# Editing a minibinder against RuvC

The target was RuvC from Candidatus Staskawiczbacteria, a member of the nuclease family that cuts Holliday junctions in DNA. The binder was a helical protein of 67 residues.

Target sequence, possibly one domain of the protein: MIIIGIDPGIAITGYGIISTKKAKHLRQDRNEKPKVIDFGCIITNKSDSMGERLKIIHQQVNILIEKHKPDVVSIESLYFFKNLKTAIPVSQAKGVILLSAAKSNISICEFTPLQVKMTVVGFGKAEKRQVQEMTKQLLDLSSFNLKEKNRKKDDAFDALGIALCAFLKDFTL

Starting binder: MSKKVKKELKEILEKIKYYKKQGDENKHLFKYLILALRLMYAAETDEEYEIYRKEFKKVRKILRELD

Computed backbone of the complex, before any changes:
């Protein structure tokens, strides 16, 4: 099963791709972590129009879908609009990502920030660093040097946590 | 399973009980959650795996109850 996790944003959209086999209660299966295939960011230029920025996000997500052929898109949900200045652009970016998944008939999972904490760590007061640490422990990152690729791009790593949510909702530790 | 790994598990449980009584368990409980998970993945037998999985779930439940 291939899962793409997405942390939507107009300036920076994080993505993370994981590959998983459903674990069984055997040593080989019980110790097998989802493998990270890739993770990174889609970056848009603030000097471009909103329409052009959304076009870039849509195009790049379509490329990821064609390359990886995911079974599930897992996306962070925005149910709390505390600041319209940031919430509207993020919702627009989320909209074009949902459209890309729907056009390819890919299943969508949505998780709020609280649901990400509850699913990945198991308690709602978890700090962002605690979610990141649990994500590192639950994934096979052996193919990546985190210092080189994604040390400076928290959005990419947060997207791996979002992908992990889709795996964990069906898999009990 | 090595005796070292079993000793670490007992130390996790004792620290959880101690800090729960003192009312200062949040800062330490997450560290023990991570240790229990790492011991779970390092388990060499199904019996060891289930021991650490049960401890991981216990610590996670305690953290959830502190929410």
């Amino acid at each position: 099963m291939i899962i793409i996790g997405i942390d939507p944003g107009i300036a920076i959209t994080g993505y993370g791709i994981i590959s998983t086999k459903k674990a069984k209660h055997l040593r080989q299966d019980r110790n097998e972590k989802p493998k990270v295939i890739d993770f990174g960011c889609i970056i848009t230029n603030k000097s471009d129009s909103m329409g052009e920025r959304l076009k870039i996000i849509h195009q790049q997500v379509n490329i990821l879908i064609e390359k990886h052929k995911p079974d599930v898109v897992s996306i962070e949900s925005l149910y709390f609009f505390k600041n319209l200045k940031t919430a509207i652009p993020v919702s627009q970016a989320k909209g074009v990502i949902l459209l890309s998944a729907a056009k390819s008939n890919i299943s969508i999972c949505e998780f709020t920030p609280l649901q990400v904490k509850m699913t990945v760590v198991g308690f709602g007061k978890a700090e962002k660093r605690q979610v990141q640490e649990m994500t590192k422990q639950l994934l096979d990152l052996s193919s990546f040097n985190l210092k080189e690729k994604n040390r400076k791009k928290d959005d990419a790593f947060d997207a791996l946590g979002i992908a992990l949510c889709a795996f964990l909702k069906d898999f009990t530790l | 399973m090595s005796k070292k790994v079993k000793k670490e598990l007992k130390e996790i449980l004792e620290k959880i009980k101690y800090y729960k009584k003192q009312g200062d368990e949040n800062k330490h409980l997450f560290k023990y959650l991570i240790l229990a998970l790492r011991l779970m993945y390092a388990a060499e037998t199904d019996e060891e795996y289930e021991i650490y999985r049960k401890e991981f779930k216990k610590v996670r439940k305690i953290l959830r109850e502190l929410d």

All structures and binding changes here were computed, not measured.

The target's site included a helical face (Q130, E133, M134, Q137, L138), the stretch from M118 to K125, a loop around R30, and the C-terminal T172 and L173. The binder met it mainly with helices 2 and 3. The starting binder was the first lead, and edits carried forward only when a design replaced the current lead.

## Design 1: F30Y + L37M + E50L

Against the current lead, F30Y + L37M + E50L was predicted to bind far more weakly. Binder F30 had nestled among target V121, F123, Q130 and E133, and L37 against Q137 and L138, while E50 had no consistent partner. The variant could not be placed reliably. Tyrosine's hydroxyl may have suited that partly greasy pocket poorly.

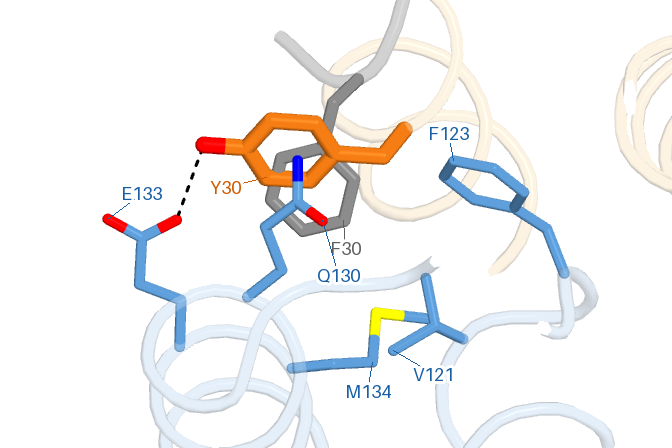
F30Y near target V121, F123, Q130 and E133, with the old side chain gray, the new one orange and target residues blue. In every panel, a dashed line is a polar contact in that particular model; the text counts only contacts that most of the models share.

## Design 2: D46G + R53E

Introduced into this binder, D46G + R53E was a large predicted setback. In helix 3, D46 had formed a salt bridge with target R30, and R53 had grazed L173. The new binding mode was uncertain, but glycine cannot pair with a charge and tends to loosen helices.

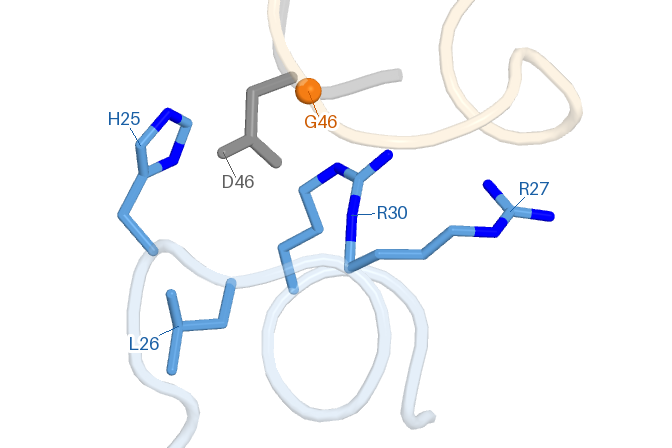
D46G overlaid on the lead's pose, near target R27 and R30.

## Design 3: R53V + R64L

Relative to the current lead, R53V + R64L made the predicted interaction much weaker, with no dependable placement. Binder R64 had lain against target M118 and hydrogen-bonded to the G122 backbone. Leucine's side chain cannot donate that bond, and valine has less reach than R53 had toward target L173.

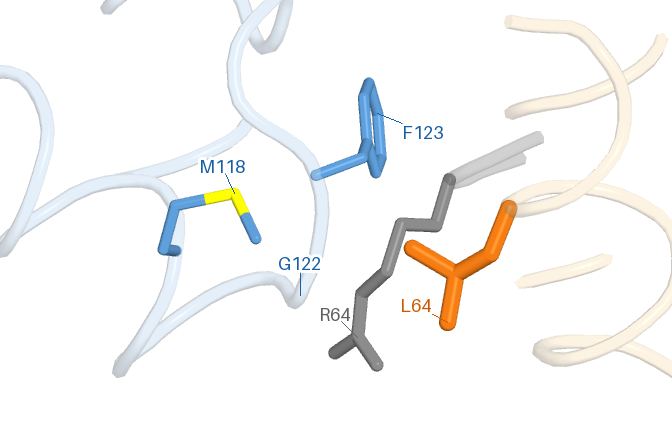
R64L overlaid on the lead's pose, beside target M118, G122 and F123.

## Design 4: Y41Q + A43Y + E44Y

The Y41Q + A43Y + E44Y variant was expected to bind far less tightly than the current lead. Binder Y41 had rested on target N31, K33 and L138, while loop residues A43 and E44 skimmed R30. Two new aromatic rings might have crowded that loop, but the complex was too uncertain to tell.

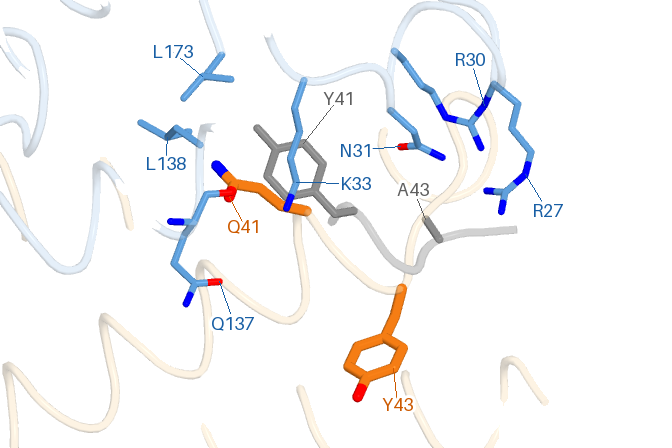
Y41Q and A43Y overlaid on the lead's pose, near target R30, N31, K33 and L138.

## Design 5: E44W + R64N

E44W + R64N was a major setback for predicted binding and gave no trustworthy arrangement. Tryptophan added bulk where binder E44 had only brushed target R30. Asparagine can donate hydrogen bonds, but may have been too short to reach the target's G122 backbone as R64 had.

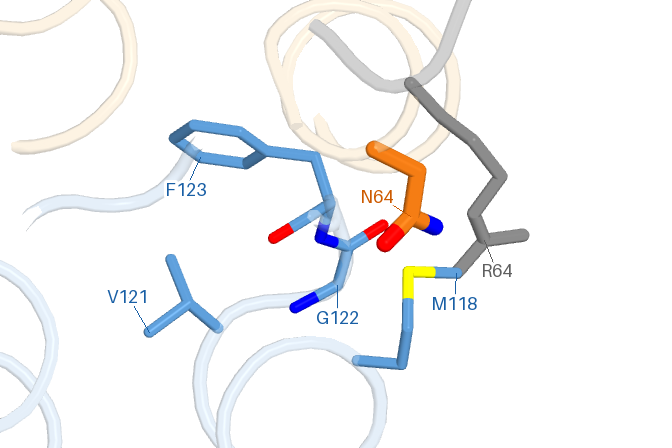
R64N overlaid on the lead's pose, near target M118 and G122.

## Design 6: D46K + L63I + R64H

Compared with the current lead, D46K + L63I + R64H weakened the modelled interaction. Reversing the charge at binder position 46 swapped a salt bridge with target R30 for one with D29, and I63 still met F123. H64 only grazed target M118, G122 and F123, so the lost backbone hydrogen bond was a plausible cost.

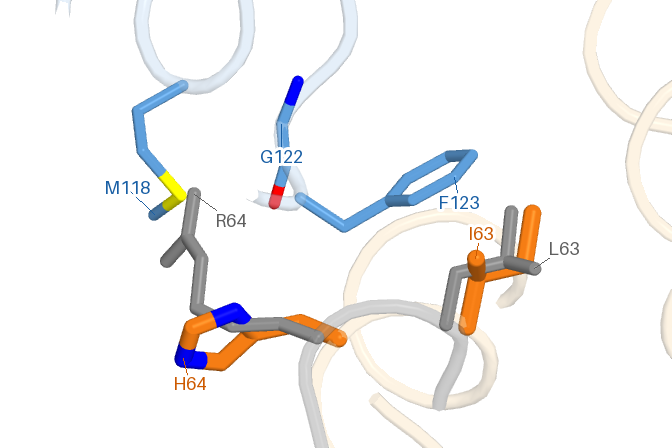
R64H and L63I beside target M118, G122 and F123.

## Design 7: A43G + Y49N

The A43G + Y49N variant was predicted to bind much more weakly than the current lead. Binder A43 had lightly touched target R30 and N31, and Y49 had leaned on R30. No clear binding mode emerged, but asparagine lacks the broad ring that can support an arginine.

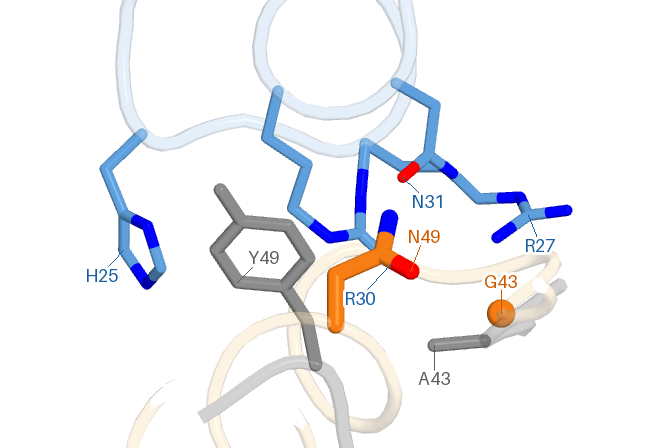
Y49N and A43G overlaid on the lead's pose, near target R30 and N31.

## Design 8: Y41I + R60L

In this binder, Y41I + R60L brought a large loss of predicted binding and left the placement unresolved. Binder Y41 had met target N31, K33 and L138, and R60 had lain over G122. Both replacements were purely hydrophobic, perhaps a poor match for polar side chains and exposed backbone.

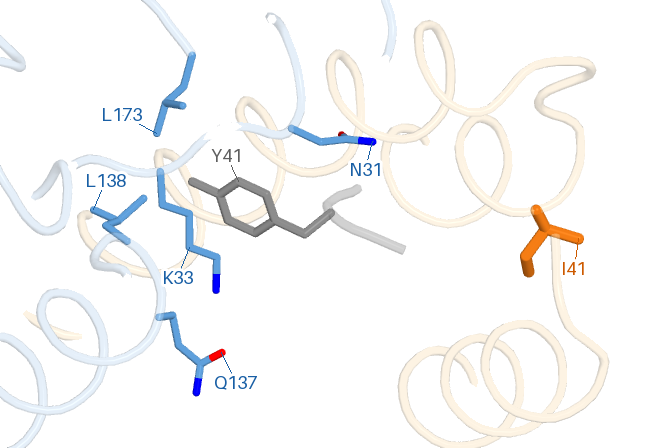
Y41I overlaid on the lead's pose, near target N31, K33 and L138.

## Design 9: R38F + R64K

Relative to the current lead, R38F + R64K left the predicted interaction far weaker, without a reliable complex. Phenylalanine removed the polar group that binder R38 had offered beside target Q137. Lysine kept R64's charge but lacked its flat, branched tip, which may have mattered at the target's G122 backbone.

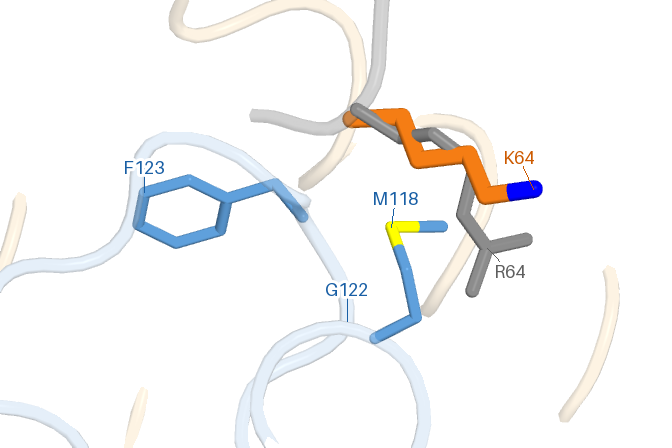
R64K near target M118, G122 and F123.

## Design 10: K57E + R60K + L63R

The K57E + R60K + L63R variant fell far below the current lead in predicted binding. In helix 3, K57 had brushed target L173, R60 had covered G122, and L63 had met F123. The new contacts were uncertain, though a charge facing F123 and an acid near the target's C-terminus could both have been unfavorable.

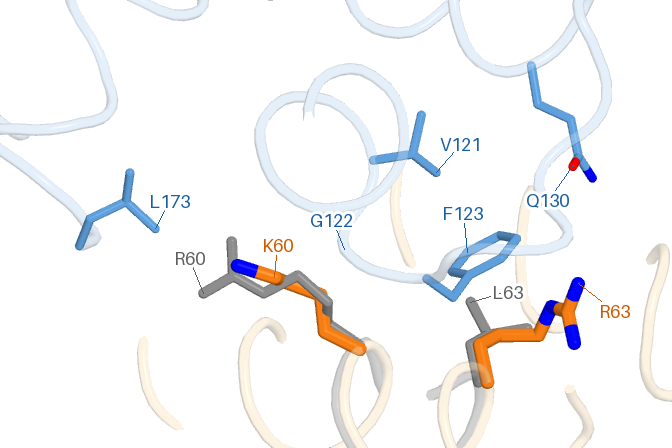
R60K and L63R near target V121, G122 and F123.

## Design 11: L37F + R60A + L63F

Introduced together, L37F + R60A + L63F were a severe predicted setback, with no convincing placement. Rigid rings may have overfilled the spaces that the binder's leucines occupied beside target Q137, L138 and F123. Alanine also removed most of the side chain that had covered target G122.

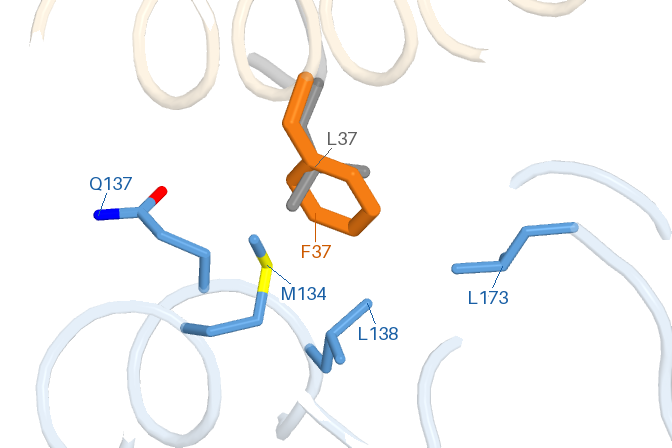
L37F overlaid on the lead's pose, near target M134, Q137 and L138.

## Design 12: N26Q + K57R

Relative to the current lead, N26Q + K57R strengthened the predicted interaction. Binder N26 had lacked a regular partner, whereas Q26, one carbon longer, rested on target F123 and hydrogen-bonded to Q130. K57 had only skimmed target L173, but R57 bonded to its backbone. Extra reach plausibly helped at either position or both, and this design became the lead.

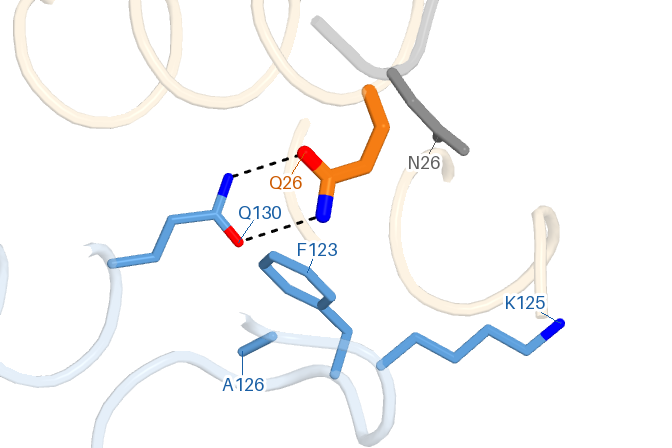
N26Q beside target F123 and Q130.

## Design 13: Q26V + R53F

The Q26V + R53F variant was expected to bind more weakly than the current lead. Binder V26 lost the hydrogen bond to target Q130 and hardly reached F123. F53 contacted target L26, where R53 had met L173, and binder R57 lost its bond to the L173 backbone. The new greasy contact apparently did not repay these losses.

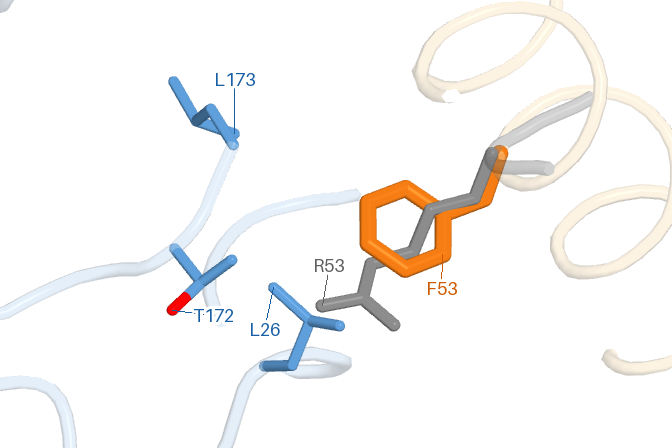
R53F near target L26, T172 and L173.

## Design 14: I16V + E25G + Y41Q

I16V + E25G + Y41Q improved predicted binding and became the lead. Binder positions 16 and 25 made no lasting target contact before or after. Q41 traded tyrosine's contacts with target N31 and K33 for a hydrogen bond to the Q137 backbone. Binder R38 also gained a bond to Q137, while E44 lost a backbone bond to target R30.

The added bonds to Q137 may explain the gain. Y41Q had also appeared in design 4, so its effect may depend on the accompanying edits.

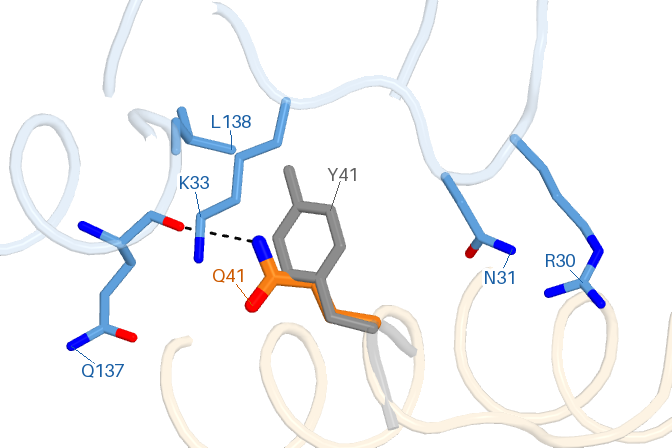
Y41Q near target N31, K33, Q137 and L138.

## Design 15: D46E + R60Q + L63I

Compared with the current lead, D46E + R60Q + L63I weakened the modelled interaction. Binder E46 kept the salt bridge to target R30 and added contact with R27, Q60 gained a bond to the V121 backbone, and I63 still met F123.

Elsewhere, binder R64 picked up target F123, but R38 no longer rested against Q137, and D67 lost both its F123 contact and its G124 backbone bond. Those losses may have outweighed the gains.

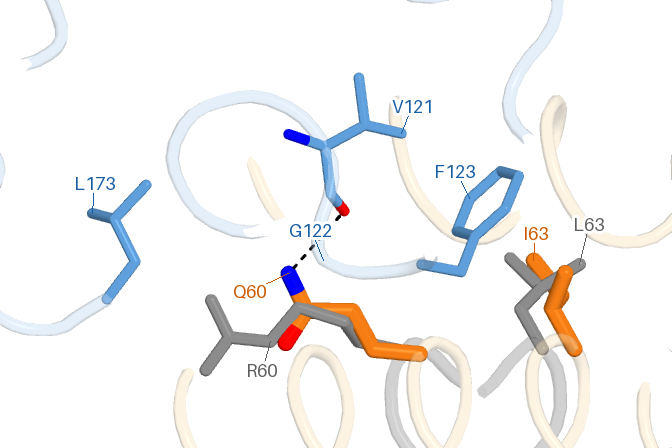
R60Q and L63I beside target V121, G122 and F123.

## Design 16: L37R + R53Y

The L37R + R53Y variant was predicted to bind far less tightly than the current lead. Binder R37 lost leucine's contact with target Q137 and put a charge beside greasy L138. Y53 kept R53's bond to the target's T172 backbone and gained one to R30, but left L173. As in design 13, an aromatic residue at 53 coincided with binder R57 losing its L173 bond.

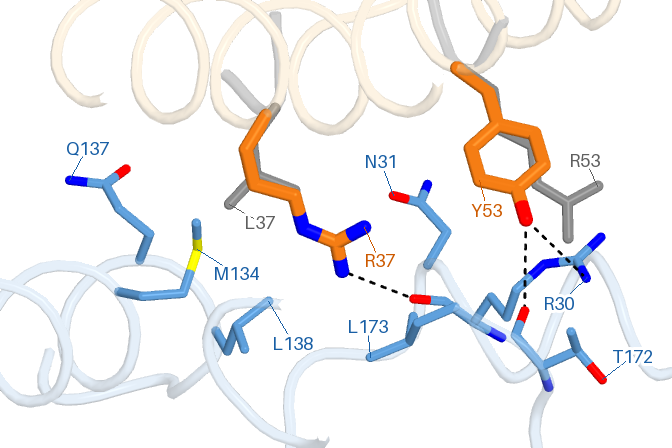
L37R and R53Y near target R30, Q137, L138, T172 and L173.

## Design 17: V5A + I51A

Introduced into this binder, V5A + I51A improved predicted binding and became the lead. Neither position, in helices 1 and 3, consistently touched the target before or after. Alanine favors helices, which might have helped, but the contacts did not explain the gain.

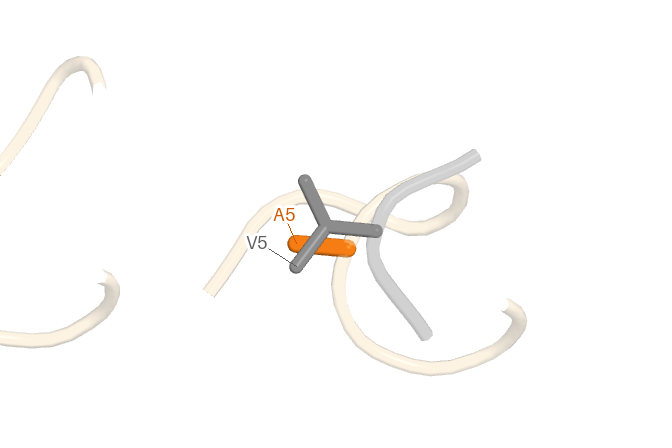
V5A, with no target residue close enough to be drawn.

## Design 18: I34V + R38W + D46N

Relative to the current lead, I34V + R38W + D46N made the predicted interaction much weaker. The smaller V34 kept target E133 but lost M134 and Q137. W38 touched Q137 without arginine's hydrogen bond, and neutral N46 gave up the R30 salt bridge. Target M134 shifted from binder L33 to F30, L37 and F56, apparently without making up the difference.

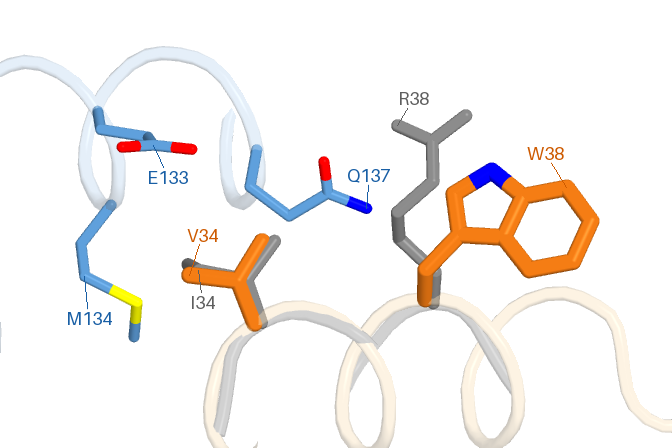
I34V and R38W beside target E133, M134 and Q137.

## Design 19: L33P + R64K

The L33P + R64K variant was expected to bind far more weakly than the current lead and could not be positioned reliably. Binder L33 had rested on target M134, and proline probably distorted helix 2. Lysine again replaced the arginine that had met target M118 and the G122 backbone.

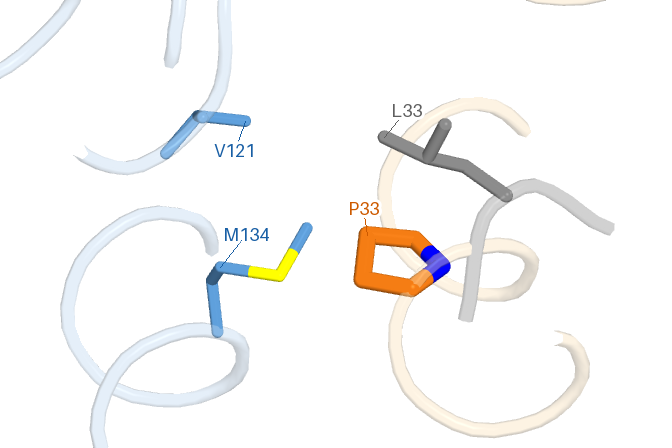
L33P overlaid on the lead's pose, near target V121 and M134.

## What this target wants from a binder

The best was design 17, carrying V5A + I16V + E25G + N26Q + Y41Q + I51A + K57R. It had a confidently modelled interface and far better predicted binding than the start.

Final binder: MSKKAKKELKEILEKVKYYKKQGDGQKHLFKYLILALRLMQAAETDEEYEAYRKEFRKVRKILRELD

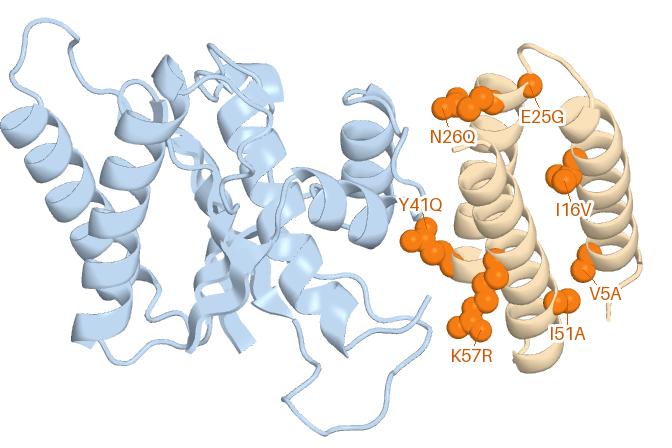
The final complex, with the target pale blue, the binder pale orange and side chains that differ from the start as orange spheres.

Edits always came in groups, so the preferences at single positions are inferences. The predictions favor a hydrophobic center of binder F30, L33, I34, L37 and L63 against target V121, F123, M134 and L138, with F56 on L173.

Around it, they favor long polar side chains: binder Q26 for target Q130, R38 and Q41 for Q137, and R53 and R57 for the backbone of T172 and L173. Binder R60, R64 and D67 held the target's G122 to K125 loop, while acidic D46 and aromatic Y49 engaged target R30.

The predictions argue against charges, proline or size changes in the hydrophobic center, and against trading the surrounding hydrogen bonds for greasy bulk. Every design that replaced binder D46, R53, R60 or R64 fared worse, even with a similar side chain.